# Side-chain swaps in a minibinder against an EVE domain protein

The surface this binder covers, on an EVE domain-containing protein from Sulfolobales, consists mostly of loops and short stretches of strand. It combines an exposed leucine and proline with several positively charged side chains. The binder is an 85-residue helical miniprotein.

Target sequence: MYIVINGKINNFLFSLDDYLNRKSSFIKRFDEGIFIWGTSRLYSVEGPGTKVFLYLSRDEERGFDGCIVLSGVIKETGELKEKYWPEGEWPHYMAIKVSAIPKSVLENRDTKRWKCVTREELKKFNFRPLPGIQKLDDKIGEEIEIKLKS

Starting binder: MTSKEIKKVLKELLKEQGLSEKAGEDMLTIMDFVVAKEVGLPFELPGDMSDYDENMGKDVIEYLSEKSAKVREYYKELKKLAKKQ

In silico complex, binder last:
């Protein structure tokens, strides 16, 4: 089963830096290859073994138009009893074993160089990310995974 | 259209997208938030909705309005009411 989580690019950039450099005390509790994502709610469909895409909403200040930047498998969820992301309140987390992050996302801080599964490409699947956790048909999820890895 | 009627429309539409009944309540709150921002009224999202901002809300409303004329009409009426404040 695939789900899509909608998130903010600033939070992703923080989590990506921590994923790559393993600087936070929190991420060191987990194996390498784990990406930490904060959540405001504990969603029942986000349990262990669920496949996940992270969609980042547009950010007009960056000229960022929105795209799926990551695929993975949820390995663990729980309470986040410490401050992880610098802004906002995020009482829960999910630990995601990364399946794919596009090379252009890994190598570039300039989002204009990102080659990810764009908002426009997602329209071709008759899919647009909504708030909360959205389930995807398995066939659509597999097609998005292929595009994300290409 | 009443909030009860639009909630039913949202519930059916979001079920087609694989979302829970709670998502319908979130959408009404997000619509109020986006409209308030558009007309310059104060509105603070609940703490458990910290994932959302104005741009995210606009994208969602645009999408749902493309799928349902009732959602589009409700949004227009909500803006009218907010401007009378």
């Amino acid at each position: 089963m695939y789900i899509v989580i909608n998130g903010k690019i600033n939070n992703f950039l923080f989590s990506l830096d921590d994923y790559l450099n393993r600087k936070s005390s929190f991420i060191k509790r987990f194996d390498e290859g784990i990406f930490i994502w904060g959540t405001s709610r504990l969603y029942s469909v986000e349990g262990p073994g669920t496949k996940v895409f992270l969609y980042l909403s547009r950010d007009e200040e960056r000229g960022f138009d929105g795209c799926i930047v990551l695929s993975g498998v949820i390995k663990e969820t729980g309470e986040l009893k410490e401050k992880y992301w610098p802004e906002g309140e995020w009482p829960h987390y999910m630990a995601i074993k990364v399946s794919a992050i596009p090379k252009s996302v890994l190598e570039n801080r300039d989002t204009k160089r990102w080659k990810c599964v764009t908002r426009e490409e997602l329209k071709k699947f008759n899919f647009r990310p909504l708030p909360g956790i959205q389930k995807l048909d398995d066939k659509i999820g597999e097609e998005i995974e292929i595009k994300l890895k290409s | 259209m009443t909030s009860k009627e639009i909630k039913k429309v949202l519930k059916e539409l979001l079920k087609e997208q694989g979302l829970s009944e709670k998502a319908g309540e979130d959408m009404l709150t997000i619509m109020d938030f986006v409209v308030a921002k558009e007309v310059g009224l104060p509105f603070e999202l609940p703490g458990d909705m910290s994932d959302y901002d104005e741009n995210m809300g606009k994208d969602v409303i645009e999408y749902l309005s493309e799928k349902s004329a009732k959602v589009r009409e409700y949004y227009k009426e909500l803006k009218k009411l907010a401007k009378k404040q």

All structures and outcomes here are computed rather than measured, with each effect judged by comparing predicted interfaces. Every variant is built on, and compared with, the working design, meaning the best one so far.

## 1. Val60→Ala

Binder Val60, in helix 3, rests against target Pro131. With alanine, the design performs about the same in silico. Ala60 meets target Leu130 instead, as does binder Leu14, while binder Glu66 loses its salt bridge to target Arg128. Gains and losses may cancel, and valine stays.

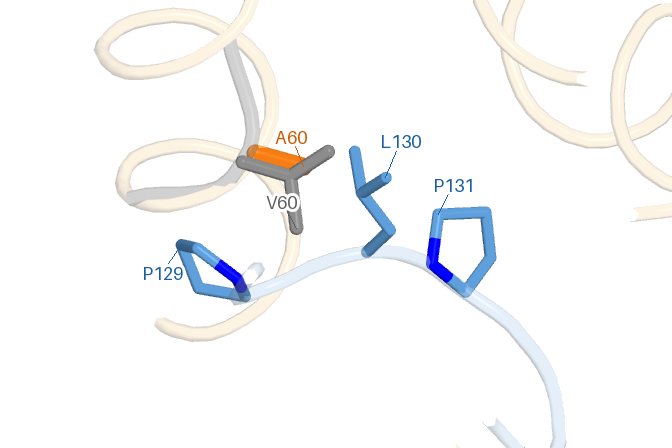
Val60→Ala, with the old side chain in gray, the new one in orange, and target Pro129, Leu130 and Pro131 in blue. Only one of the repeated predictions is pictured each time, with dashes for its possible hydrogen bonds; the text follows the consensus of the predictions, so the two can differ.

## 2. Gln17→Leu

In helix 1, binder Gln17 lies against target Leu130. Leucine leaves the modelled interface about as good as before and is not kept. It contacts target Arg128 and makes a backbone hydrogen bond to it, but that arginine's salt bridge with binder Glu66 disappears, possibly an even trade.

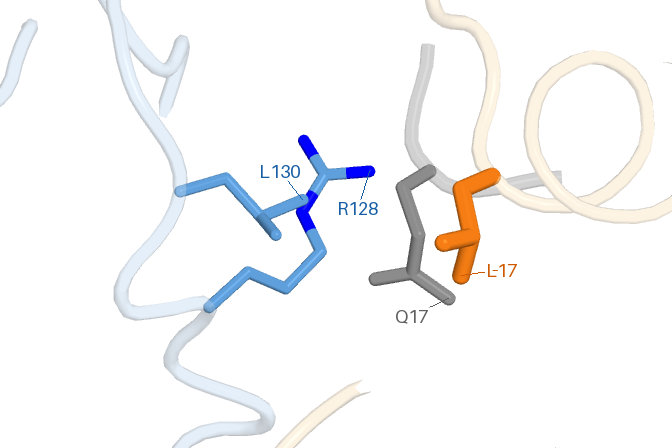
Gln17→Leu near target Arg128 and Leu130, with the old binder superimposed on the new pose.

## 3. Lys22→Arg

Binder Lys22, in helix 2, holds its positive charge close to target Arg41. The arginine variant ties with the working design. It adds contact with Arg41, but the like charges presumably still repel, and lysine stays.

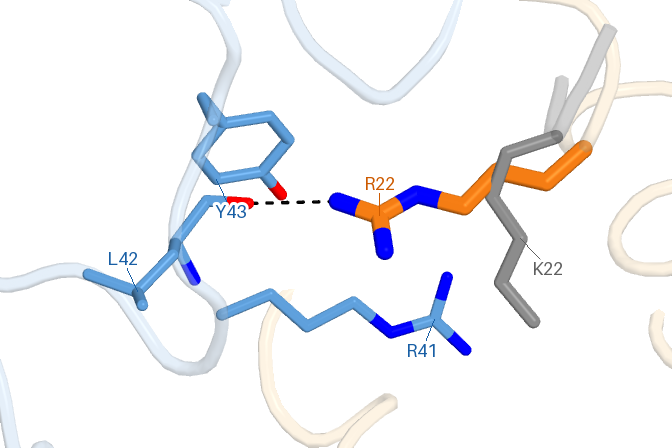
Lys22→Arg beside target Arg41, Leu42 and Tyr43.

## 4. Asp53→Leu

Binder Asp53, in the loop before helix 3, touches target Lys8. On swapping in leucine, the modelled interface deteriorates sharply, and the binder can no longer be placed reliably. Leucine is similar in shape but nonpolar, so losing a negative charge beside the lysine is a plausible cause.

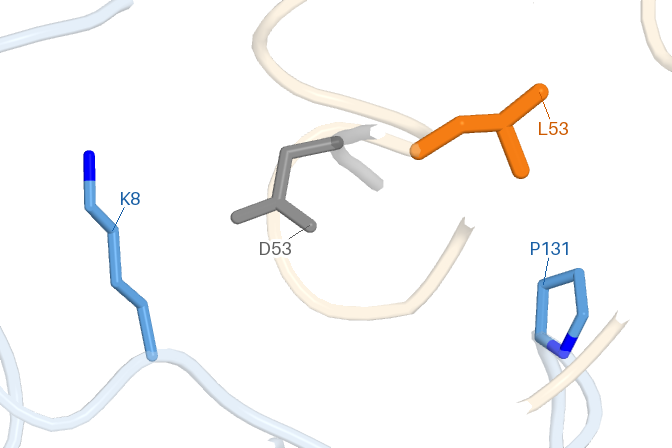
Asp53→Leu with target Lys8 and Pro131.

## 5. Asp53→Lys

The same binder aspartate, next to target Lys8, now becomes lysine. This variant underperforms badly in silico and has no dependable binding geometry. Repulsion may contribute, but since neutral leucine also fares poorly, the simpler inference is that the aspartate itself matters.

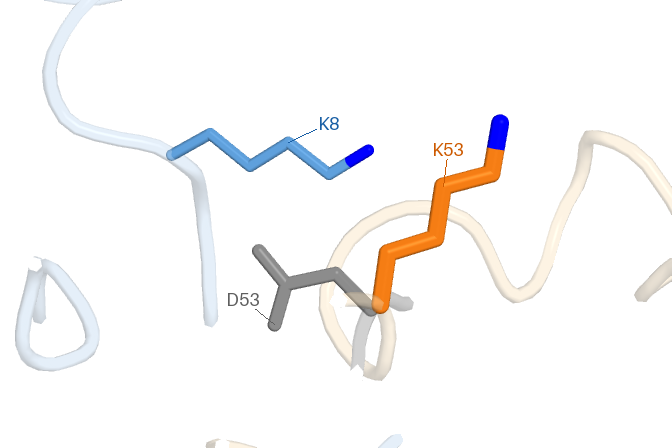
Asp53→Lys beside target Lys8, with the variant superimposed on the earlier design's pose.

## 6. Ser50→Thr

In the same binder loop, Ser50 leans on target Trp90, hydrogen-bonds to the backbone of target Glu89, and uses its own backbone to bond with target Lys8. Threonine underperforms in silico. Those contacts survive, but binder Asp48 loses its packing against target Arg41, and binder Glu62 its salt bridge to target Arg119. The branched side chain may shift how the binder sits.

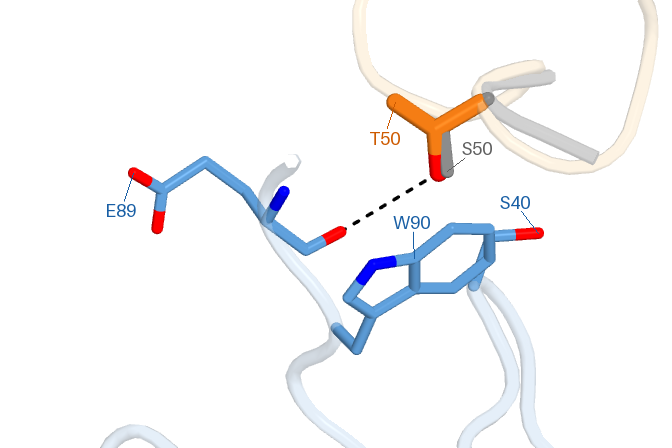
Ser50→Thr among target Ser40, Glu89 and Trp90.

## 7. Tyr63→Asp

Binder Tyr63, in helix 3, lies against target Arg128 and Leu130. Aspartate makes the modelled interface deteriorate severely, leaving the binder's placement uncertain. An acid could pair with arginine, but it probably cannot replace the broad packing surface of a ring.

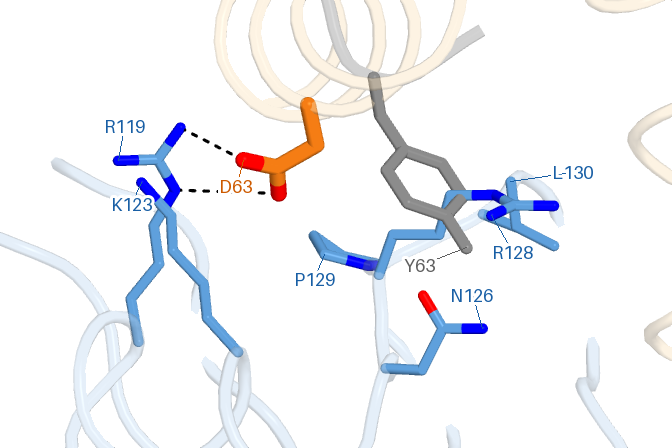
Tyr63→Asp with nearby target residues, including Arg119, Arg128 and Leu130.

## 8. Val60→Trp

Here binder Val60, in contact with target Pro131, becomes tryptophan. The working design outperforms this variant in silico. No trustworthy arrangement emerges to show new contacts, though the large ring may simply lack room.

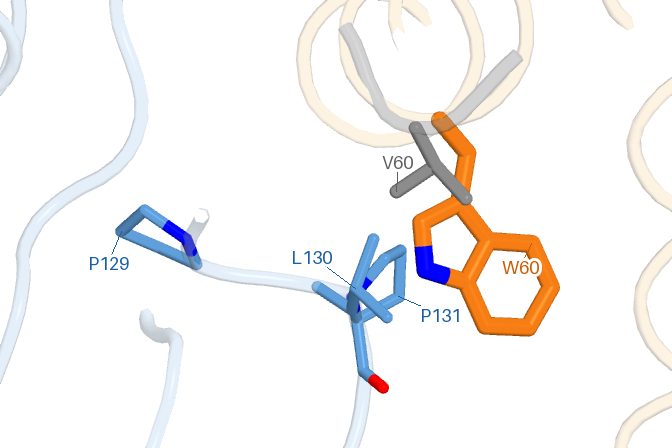
Val60→Trp facing target Pro129, Leu130 and Pro131.

## 9. Leu19→Ala

Binder Leu19, in the loop after helix 1, contacts target Leu130 and Gln134. The modelled interface improves with alanine, and this becomes the working design. Ala19 only grazes target Leu130, Ile133 and Gln134. Binder Leu14 now reaches Leu130, while binder Tyr63 loses it and binder Met27 loses target Pro131. The contacts alone don't explain the gain, but less bulk may let this loop settle more comfortably.

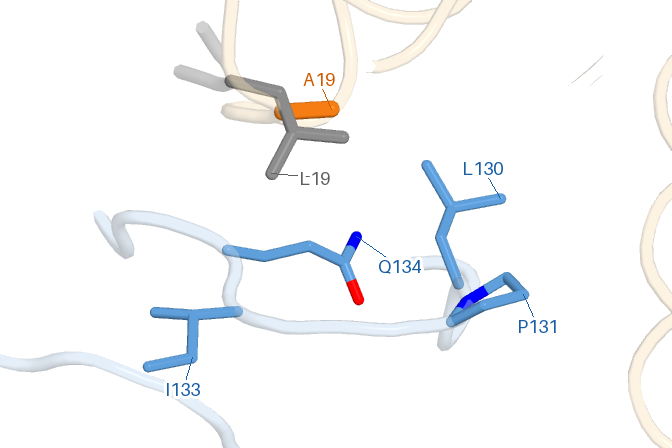
Leu19→Ala near target Leu130, Pro131, Ile133 and Gln134.

## 10. Tyr52→His

The binder's loop residue Tyr52 covers target Pro131 and Gly132. With histidine, the design underperforms in silico. His52 keeps Pro131 and makes a backbone hydrogen bond to target Lys8, but the Gly132 contact goes, as does that between binder Met56 and target Ser57. The smaller, more polar ring probably fills this spot less well.

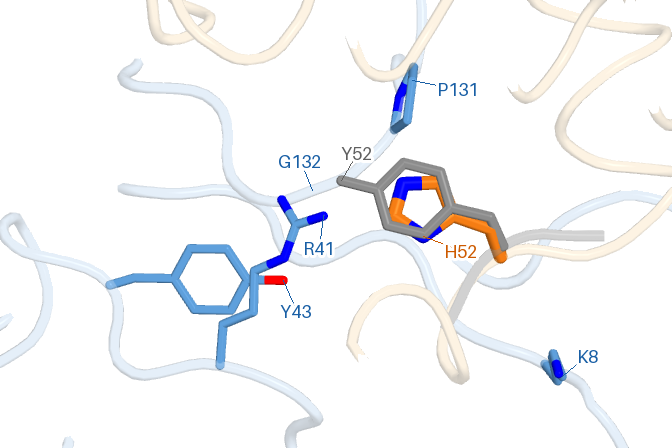
Tyr52→His with target Lys8, Arg41, Tyr43, Pro131 and Gly132.

## 11. Asp26→Ser

From helix 2, binder Asp26 forms a salt bridge with target Arg41. The modelled interface deteriorates when serine takes its place. Ser26 still hydrogen-bonds to the arginine, which suggests that the charge supplies something a neutral partner cannot.

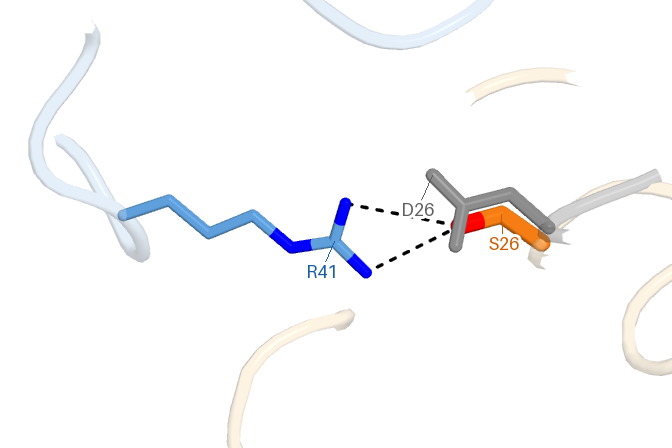
Asp26→Ser opposite target Arg41.

## 12. Asn55→Lys

Binder Asn55, in helix 3, makes only glancing contact with target Arg58, Asp59 and Glu60. Lysine underperforms by a wide margin in silico, with no reliable docking position. A long, positive side chain near Arg58 may be the problem, so even a lightly engaged position can be sensitive.

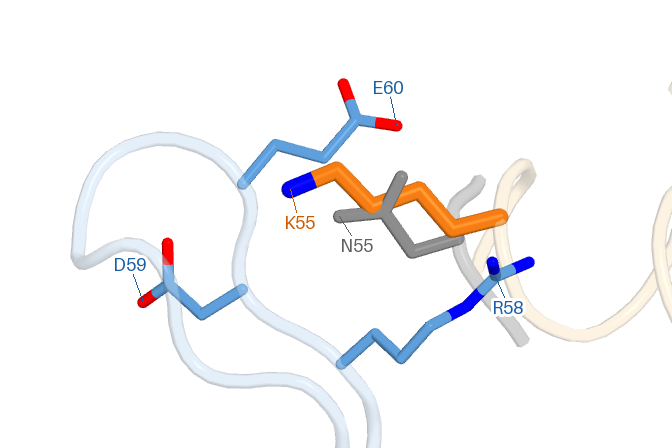
Asn55→Lys alongside target Arg58, Asp59 and Glu60.

## 13. Gln17→Arg

In the current working design, binder Gln17 hydrogen-bonds to the target backbone at Asn126 and Arg128, rests on target Arg128 and Leu130, and bonds through its own backbone to target Gln134. Arginine causes the modelled interface to deteriorate. It merely brushes target Leu130, Gln134 and Lys135. The lost hydrogen bonds, plus a positive charge in basic surroundings, likely account for the decline.

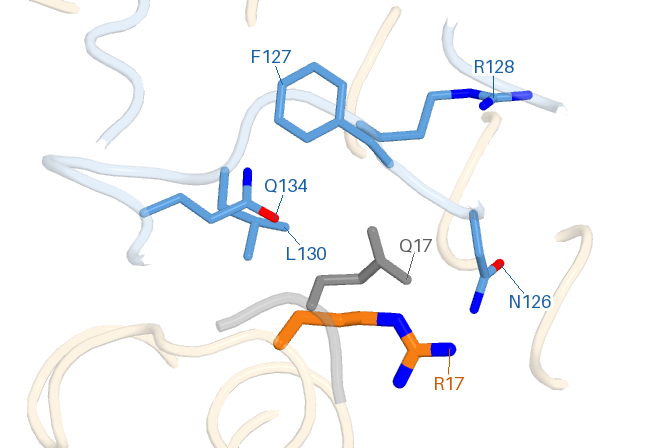
Gln17→Arg near target Asn126, Phe127, Arg128, Leu130 and Gln134.

## 14. Lys22→Glu

This swap reverses the charge of binder Lys22, still close to target Arg41. The computed result is essentially unchanged, so lysine stays. Glu22 hardly reaches the arginine, which may be why the complementary charge earns nothing here.

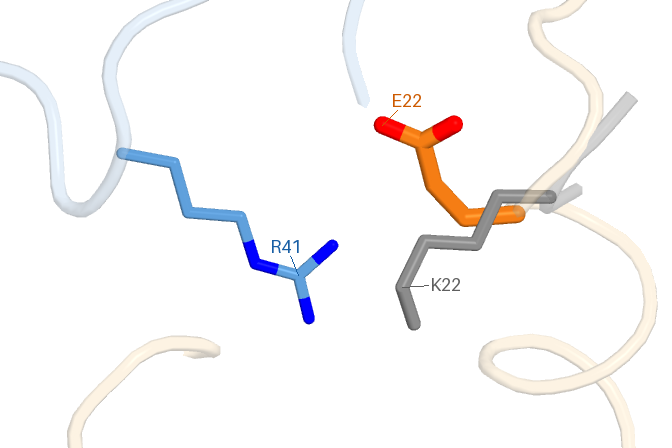
Lys22→Glu next to target Arg41.

## 15. Val60→Ala

With Ala19 in the binder, its Val60 touches both target Leu130 and Pro131. Alanine strongly outperforms valine in silico and is carried forward. Ala60 retains Pro131, binder Asn55 gains a hydrogen bond to target Arg58, and binder Asp53 loses its packing against target Lys8.

The same swap is neutral in variant 1, and the only sequence difference is Leu19→Ala. Both binder positions face target Leu130, so perhaps both must shrink before the binder can seat better.

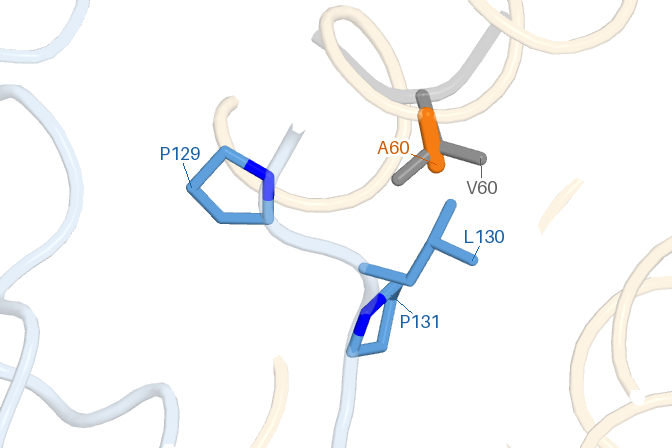
Val60→Ala against target Pro129, Leu130 and Pro131.

## 16. Lys22→Glu

Binder Lys22 remains near the like charge of target Arg41 in the design carrying both alanines. With glutamate, the modelled interface improves, and the swap joins the working design. Glu22 nestles against target Arg41 and Tyr43 and hydrogen-bonds to the backbone of target Ser44. Binder Ser20 gains a backbone-to-backbone bond with target Ile133, while binder Asp51 shifts its packing from target Trp90 to Thr39 and Ser40.

Only Ala60 separates this from variant 14, suggesting that the altered seating brings the glutamate within reach of its partners.

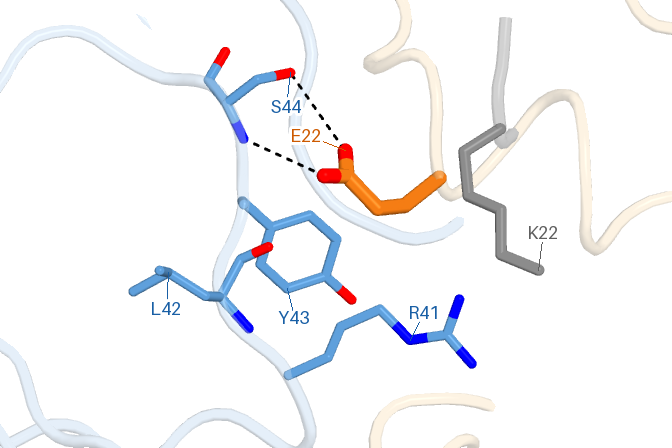
Lys22→Glu with target Arg41, Leu42, Tyr43 and Ser44.

## 17. Ser50→Asp

Binder Ser50 still hydrogen-bonds with target Lys8 and Glu89 and touches target Trp90. Aspartate comes out about level in silico, so serine stays. Asp50 preserves those contacts, and both it and binder Asp51 add backbone hydrogen bonds to target Ser40. Given the threonine result, this position may tolerate charge more readily than branching next to the backbone.

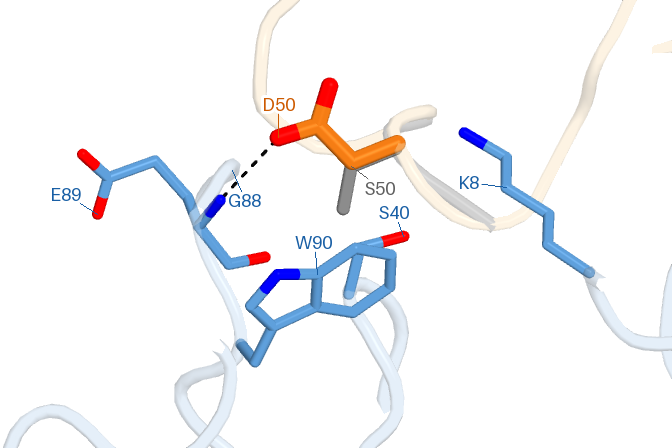
Ser50→Asp among target Lys8, Ser40, Gly88, Glu89 and Trp90.

## What this target wants from a binder

The best design is variant 16, carrying Leu19→Ala/Lys22→Glu/Val60→Ala. It far outperforms the start in silico, and its interface is predicted with confidence.

Final binder: MTSKEIKKVLKELLKEQGASEEAGEDMLTIMDFVVAKEVGLPFELPGDMSDYDENMGKDAIEYLSEKSAKVREYYKELKKLAKKQ

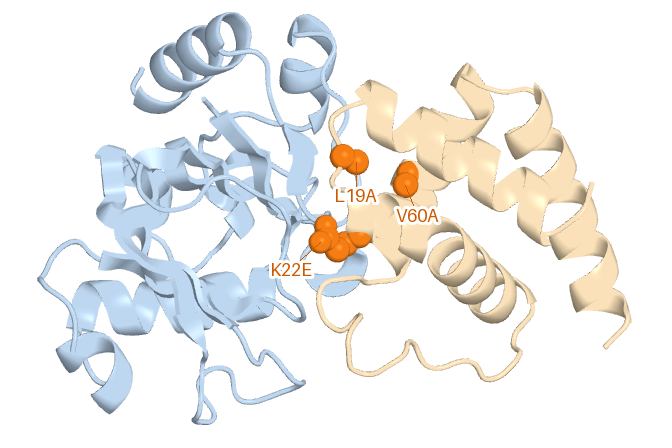
The whole final complex, with the target in pale blue, the binder in pale orange, and the side chains from Leu19→Ala/Lys22→Glu/Val60→Ala as orange spheres.

The predictions favor acidic side chains facing the target's arginines. Binder Glu22, Asp26 and Asp48 gather around target Arg41, while binder Asp59 pairs with target Arg58 and Arg119, and binder Glu66 with target Arg128. Of these, only positions 22 and 26 are tested by swaps.

Around target Leu130 and Pro131, the models prefer small residues at binder positions 19 and 60 together, with tyrosines at 52 and 63 for packing. They also favor keeping the binder's polar Gln17, Asp53 and Asn55, with serine or aspartate at 50.

The binder changes to avoid, on these predictions, are positive charge at 17, 53 or 55, removal of the acid at 26 or 53, smaller polar replacements for those tyrosines, threonine at 50 and tryptophan at 60. A neutral swap can be worth revisiting once the interface has changed, since Ala60 helps only after Ala19 is present, and Glu22 only after Ala60 joins it.